# Shaping a minibinder for a molybdate transport regulator

The target, the molybdate transport system regulatory protein from Pseudomonadota: MSNTSIKIRLHHHDNIAFGPGKADLLDAIKEYGSISAAGRSMGMSYKRAWDLVQTMNQSFKQPLVTTSKGGNQKGGAVVTDLGETVLLQYREAQKMADIATAEQLKILSKLLSK

The starting minibinder, 73 residues long: SLDYENMGLDEFAQHVFKAFKKVGYDIEELTEEQAKEVAPKVLAQLMREHGEGANPDVVMKQIMEIIKAEFAQ

Predicted complex (target, then binder):
């Protein structure tokens, strides 16, 4: 309902390892079972979605998304157990940040243009 | 390499996007028509790397599927 929010990005070693877009992409991959369909659901190109997956997989100790091997053009993508953990912890971190900054966000919201 | 014909779409797409880059193009900067014009170079690149035993006509059809998926937005 509020149009004002704070979003967090996890920075590590000169890269944004995780953030709102990557979290949403993991949810979309879980829902649609493929990177192509997940990207389309979010209005992003296949190449862009693939690049986000590769960036996530390079940023963590193990892949967050794997492609499944398929015969006869079967196969897609799955979120790994690590991917599920990262997503959960990120969403929890965002919730905690929302709580911790609620007073400041209220003040800032009143100062933003309509 | 030889498994391009049986590779899943998402896995094959990784190879196609890399091959575009290797032949000098970022597919995000192309139109669908331009990507199709570059596709023969992409095919040649994939066949050089890992295409021993693969049917070029089948691999080209798969490349066209990736291009279609890229521009389906």
């Amino acid at each position: 309902m509020s149009n004002t929010s704070i979003k967090i990005r996890l920075h590590h070693h000169d890269n944004i390892a995780f953030g709102p877009g990557k979290a949403d992409l993991l949810d979309a991959i879980k829902e649609y079972g493929s990177i192509s369909a997940a990207g389309r659901s979010m209005g992003m190109s296949y190449k862009r979605a693939w690049d986000l997956v590769q960036t996530m997989n390079q940023s963590f100790k193990q892949p967050l998304v794997t492609t499944s091997k398929g015969g006869n053009q079967k196969g897609g993508a799955v979120v790994t157990d690590l991917g599920e953990t990262v997503l959960l912890q990120y969403r929890e971190a965002q919730k905690m940040a929302d709580i911790a900054t609620a007073e400041q966000l209220k003040i800032l919201s009143k100062l933003l243009s309509k | 390499s030889l498994d391009y014909e049986n590779m899943g779409l998402d896995e094959f797409a990784q190879h196609v996007f890399k091959a575009f880059k290797k032949v000098g193009y970022d597919i995000e900067e192309l139109t669908e028509e331009q990507a199709k014009e570059v596709a023969p170079k992409v095919l040649a690149q994939l066949m050089r790397e890992h295409g021993e035993g693969a049917n070029p006509d089948v691999v080209m059809k798969q490349i066209m599927e990736i291009i279609k998926a890229e521009f389906a937005q």

The site centred on a target helix bearing Tyr46, Lys47 and Trp50, flanked by Ile35 and Ser36 on another helix, Thr67 on a strand, and a glycine-rich loop. The binder faced it with helices 1 and 3 and the loop carrying Ile27 and Glu28.

All structures and outcomes here were computed, and no affinity was measured. Each round was compared with the best design so far, called the working design.

## Round 1: Ile66Val

Ile66, in binder helix 3, only grazed target Tyr46. Shortening it to valine came out ahead in the prediction, and the replacement was kept.

Valine touched Tyr46 just as lightly. Elsewhere, binder Glu28 gained a hydrogen bond to target Ser45, while binder Gln73 let go of Met44 and Ser45. The smaller side chain may have let the binder settle differently.

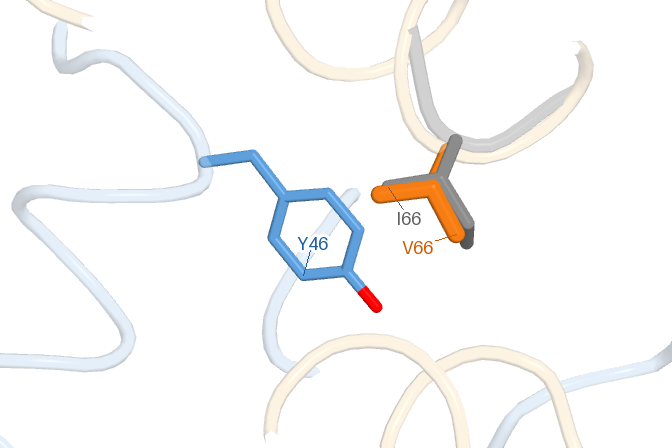
Ile66Val beside target Tyr46, with the old side chain gray, the new one orange and target residues blue. Here and below, any dashes link polar atoms that lie close in one sampled model; the text goes by what most predictions agree on, which may be fewer bonds.

## Round 2: Gly8Ser and Gln62Tyr

Binder Gly8, in the loop before helix 1, brushed target Lys74 and Gly75; Gln62, in helix 3, had no lasting target contact. The pair fell far behind in the prediction and was dropped.

Ser8 lightly met target Thr67, Ser68, Gly75 and Gly76, Tyr62 found no steady partner, and binder Leu9 lost its packing against Tyr46. This round could not separate the two replacements.

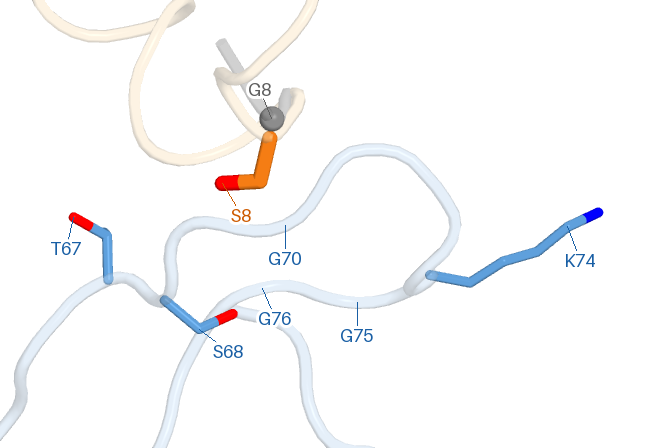
Gly8Ser with target Thr67, Ser68, Gly70 and Lys74 to Gly76.

## Round 3: Glu28Arg

The binder's loop residue Glu28 hydrogen-bonded to target Ser45 and lay against Lys47, close to the similarly charged Asp51. With arginine, the design came out far behind, so glutamate stayed.

The variant could not be placed reliably on the target. Repulsion from target Lys47 and Arg48 may have outweighed any attraction to Asp51.

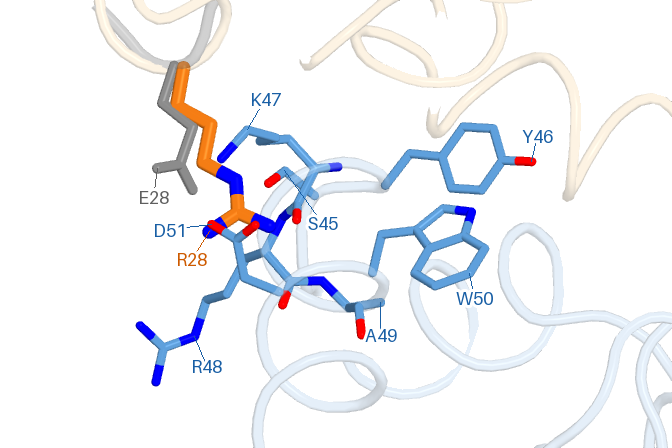
Glu28Arg laid onto the earlier pose, with target Ser45 to Asp51.

## Round 4: Asp10Asn

Asp10, in binder helix 1, nestled against target Ser34, Ile35 and Gly76. Its side chain hydrogen-bonded to Tyr46 and the backbone of Ile35 and Ser36, and its own backbone bonded to Tyr46 and Trp50. The prediction put asparagine far behind, and it was discarded.

No dependable binding arrangement emerged. Aspartate can accept hydrogen bonds from backbone NH groups through both charged oxygens, which a neutral amide probably could not match here.

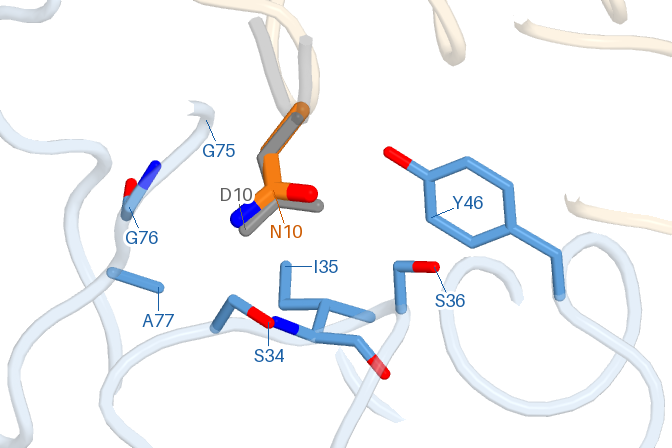
Asp10Asn laid onto the earlier pose, with target Ser34 to Ser36, Tyr46 and Gly75 to Ala77.

## Round 5: Leu9Ile

Leu9, early in binder helix 1, rested on target Tyr46 and hydrogen-bonded to it through its backbone. Isoleucine came out behind and was not kept.

Ile9 retained that bond and added a main-chain bond with target Lys74, but no longer packed against Tyr46. Binder Asp10 lost its backbone bond to Tyr46, and Glu28 its bond to Ser45. Branching next to the backbone may have fitted poorly.

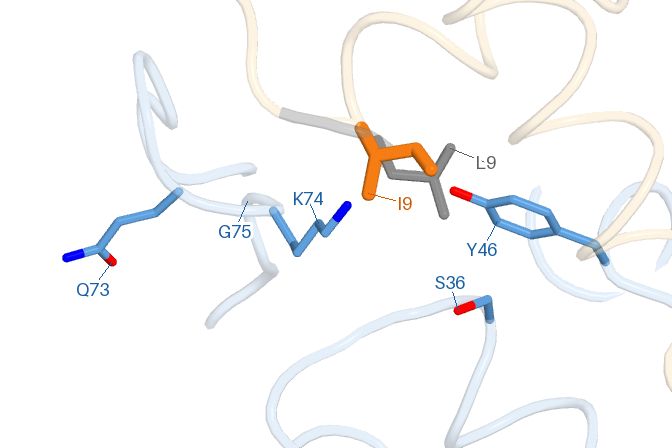
Leu9Ile with target Ser36, Tyr46 and Gln73 to Gly75.

## Round 6: Glu11Leu

Glu11, in binder helix 1, leaned on target Thr67. Leucine left the design far behind in the prediction, and glutamate remained.

The variant's placement was uncertain. This edge of the site may prefer a polar side chain, though the Thr67 contact alone did not explain so large a loss.

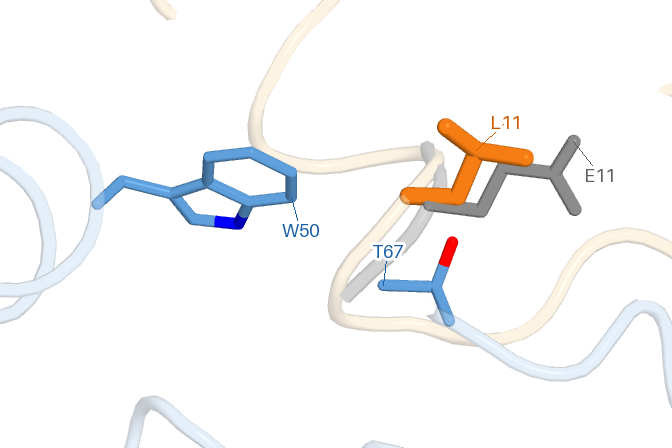
Glu11Leu with target Trp50 and Thr67.

## Round 7: Leu9Lys

Binder Leu9, with its packing and backbone bond to target Tyr46, was next replaced by lysine. This variant came out ahead and became the working design.

Lys9 only skimmed target Tyr46, Gln73, Lys74 and Gly75, and binder Asp10 lost its backbone bond to Tyr46. These contacts did not account for the gain, although a flexible, polar side chain may suit the neighbouring target loop.

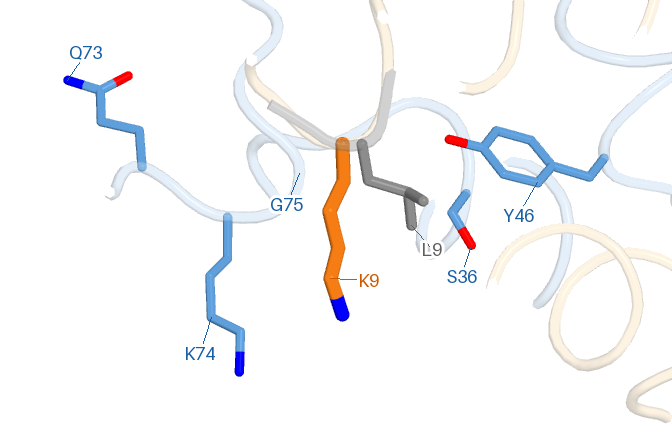
Leu9Lys with target Ser36, Tyr46 and Gln73 to Gly75.

## Round 8: Gln14Gly

Gln14, in binder helix 1, lay against target Trp50. Glycine finished about level in the prediction, leaving the working design unchanged.

Gly14 scarcely reached Trp50, and binder Asp10 lost its bonds to Ser36 and Trp50. Binder Lys18, however, now packed against the tryptophan, perhaps compensating.

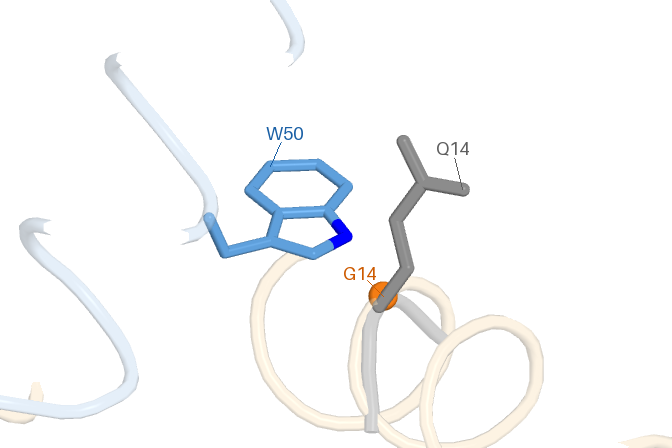
Gln14Gly beside target Trp50.

## Round 9: Asn6Ser

Asn6, in the binder's opening loop, made glancing contact with target Gly70 and Gly71. Serine came out neither ahead nor behind and was not adopted.

It brushed the same glycines, suggesting that neither side chain contributed much.

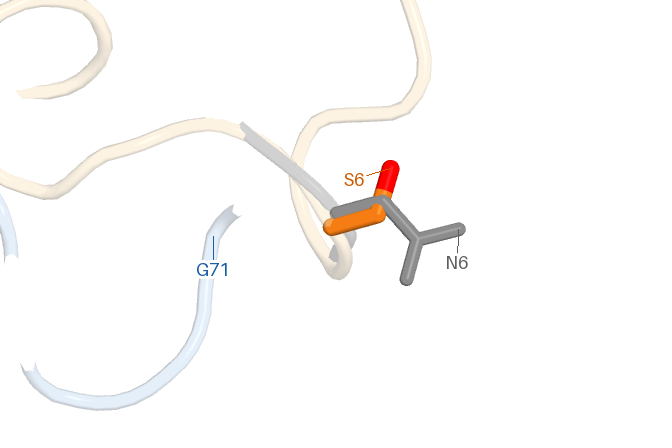
Asn6Ser beside target Gly71.

## Round 10: Phe17Pro

Phe17, in binder helix 1, packed against target Tyr46, Lys47 and Trp50. The proline variant trailed far behind in the prediction and was set aside.

No convincing complex was modelled. Proline removed the aromatic ring and probably also disturbed the helix, since it lacks a backbone NH.

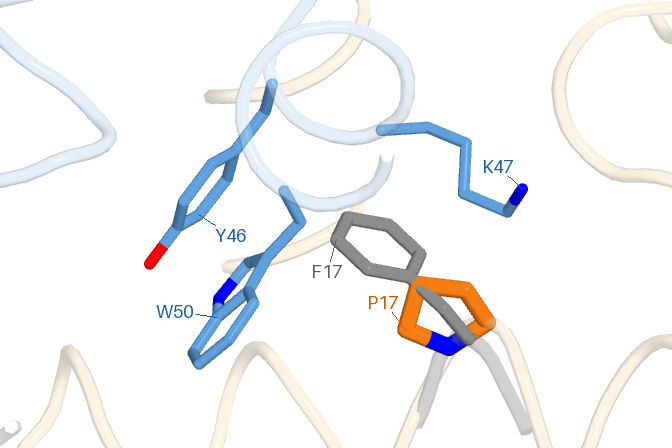
Phe17Pro laid onto the earlier pose, with target Tyr46, Lys47 and Trp50.

## Round 11: Glu11His and Phe17Tyr

In binder helix 1, Glu11 touched target Thr67, while Phe17 sat among Tyr46, Lys47 and Trp50. Together the replacements came out far behind, and neither was retained.

The prediction gave no trustworthy contacts. Losing the negative charge or forcing a hydroxyl into a snug space could have been responsible, but neither replacement was tried alone.

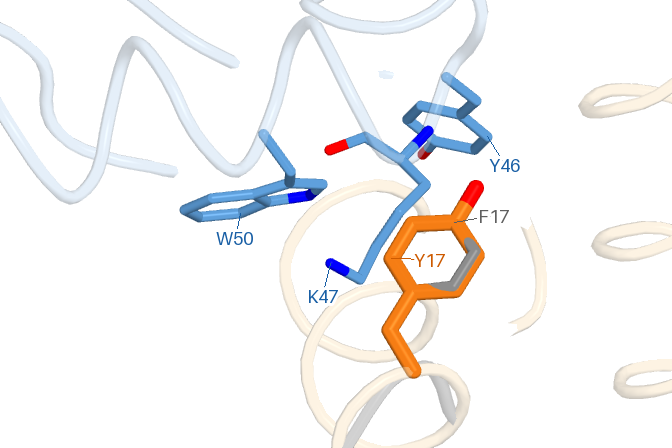
Phe17Tyr laid onto the earlier pose, with target Tyr46, Lys47 and Trp50.

## Round 12: Lys9Val

Binder Lys9 lightly touched target Tyr46 and the loop from Gln73 to Gly75. Valine fell behind in the prediction, so lysine stayed.

Val9 packed against target Lys74. Like isoleucine, valine branches at its beta carbon and favors helices less than leucine or lysine does, which may explain both setbacks.

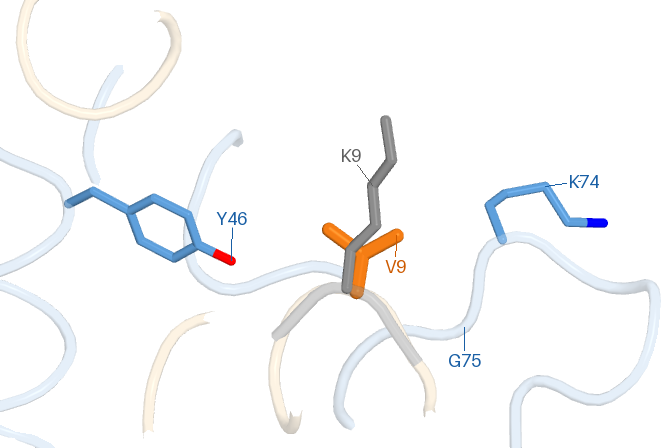
Lys9Val with target Tyr46, Lys74 and Gly75.

## Round 13: Gln62Lys and Glu70Gln

In binder helix 3, Gln62 had no regular target partner, while Glu70 hydrogen-bonded to the backbone of target Tyr46 and Lys47. The pair came out ahead, and both entered the working design.

Gln70 preserved those bonds, and Lys62 made no lasting contact. Binder Val66 now packed against Tyr46, while Glu28 gained a bond to the backbone of target Arg48 and no longer sat close to Asp51. Less negative charge nearby may have helped Glu28 settle, but neither replacement could be credited alone.

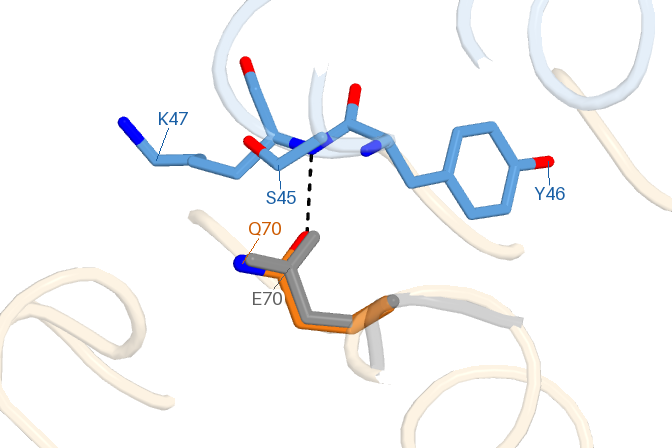
Glu70Gln with target Ser45, Tyr46 and Lys47.

## Round 14: Asp10Pro and Gln14Arg

Binder Asp10 touched target Ser34 and hydrogen-bonded with Ile35, Ser36, Tyr46 and Trp50, while Gln14 rested on Trp50. The prediction placed the double replacement far behind, and it was dropped.

The binder adopted a different pose, with Pro10 against target Arg40 and Arg14 lacking a steady partner. Loss of the aspartate's bonds was a plausible cause, though arginine may have contributed.

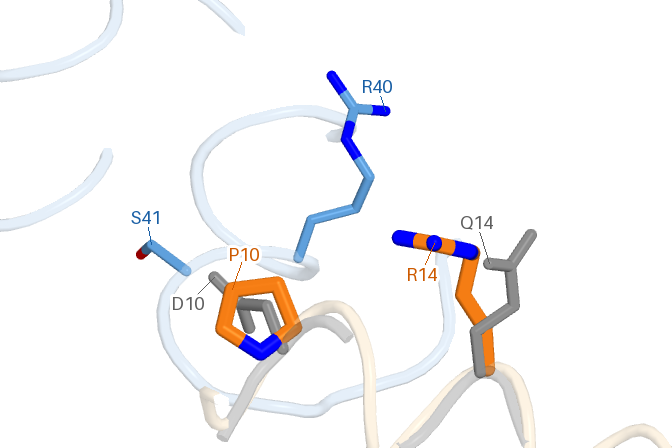
Asp10Pro and Gln14Arg with target Arg40 and Ser41, the old binder laid onto the new pose.

## Round 15: Gly8Ser

Binder Gly8 now grazed target Ser68, Lys69 and Gly70. On its own, serine came out far behind, so glycine remained.

The variant found no reliable position. The binder's loop may need glycine's small size or backbone freedom, which suggested that serine could also have caused the loss in round 2.

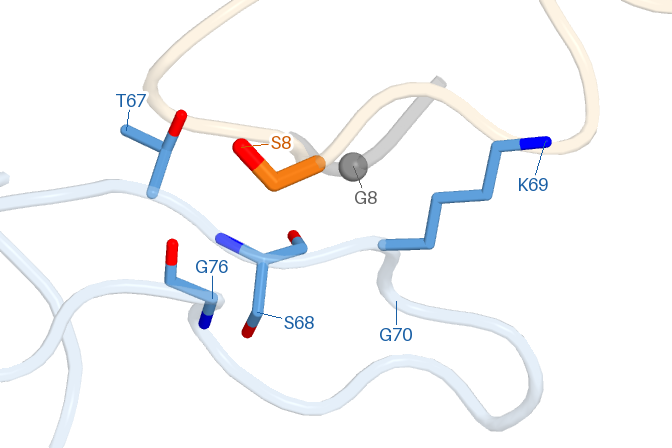
Gly8Ser laid onto the earlier pose, with target Thr67 to Gly70 and Gly76.

## Round 16: Asp10Leu

Binder Asp10, whose side chain bonded to target Tyr46 and the backbone of Ile35 and Ser36, was replaced by leucine. The variant landed far behind in the prediction and was rejected.

Its binding arrangement was unresolved. Leucine resembles aspartate in shape, but its side chain cannot hydrogen-bond, so it probably left those polar groups unsatisfied.

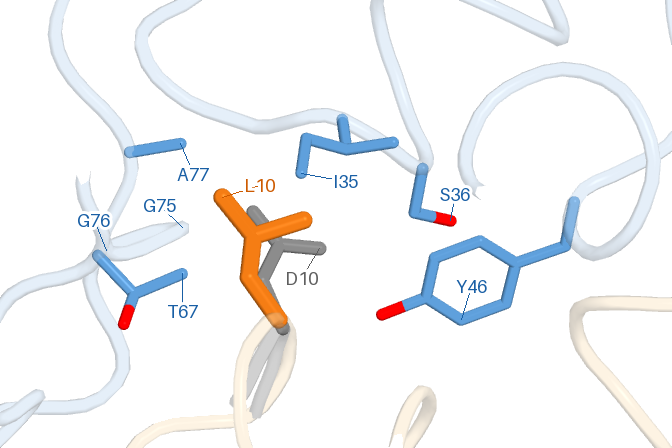
Asp10Leu laid onto the earlier pose, with target Ile35, Ser36, Tyr46, Thr67 and Gly75 to Ala77.

## Round 17: Phe17Ile

Binder Phe17 still spanned target Tyr46, Lys47 and Trp50. Isoleucine came out far behind, and the working design stood.

No well-defined complex resulted. Hydrophobicity alone seemed insufficient, perhaps because a short, branched side chain could not cover the surface reached by a flat ring.

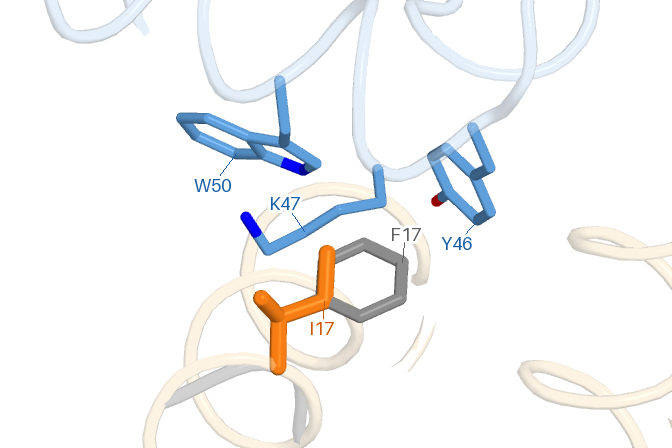
Phe17Ile laid onto the earlier pose, with target Tyr46, Lys47 and Trp50.

## The final design

The best design, from round 13, carried Leu9Lys, Gln62Lys, Ile66Val and Glu70Gln. It came out far ahead of the start in the prediction, with a confidently modelled interface.

Its sequence: SLDYENMGKDEFAQHVFKAFKKVGYDIEELTEEQAKEVAPKVLAQLMREHGEGANPDVVMKKIMEVIKAQFAQ

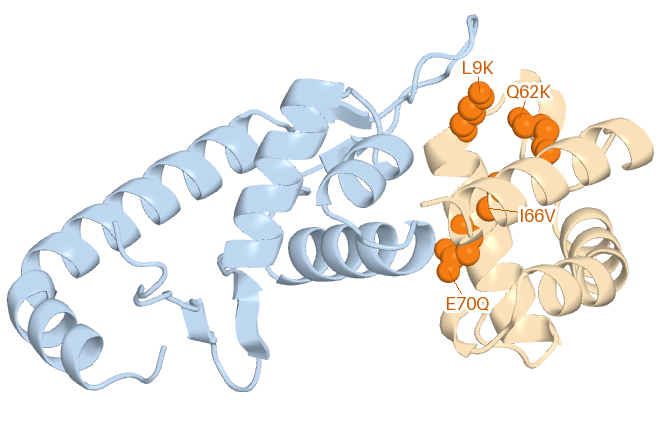
The whole final complex, with the target pale blue, the binder pale orange and side chains differing from the start as orange spheres.

## What this target wants from a binder

The predictions favored two anchors on binder helix 1: an aspartate at position 10, bonding to target Tyr46 and the backbone of Ile35 and Ser36, and a phenylalanine at 17, lying against Tyr46, Lys47 and Trp50. Around them, they favored glycine at 8, glutamate at 11 against target Thr67, and glutamate at 28 beside target Ser45, Lys47 and Arg48.

Predicted gains came from flexible lysine at binder position 9, smaller valine at 66, and hydrogen-bonding glutamine at 70 together with lysine at 62. Positions 6 and 14 each tolerated a smaller residue.

The predictions argued against serine at 8, beta branching at 9, removing the carboxylate at 10, leucine at 11, losing the ring at 17, and reversing the charge at 28.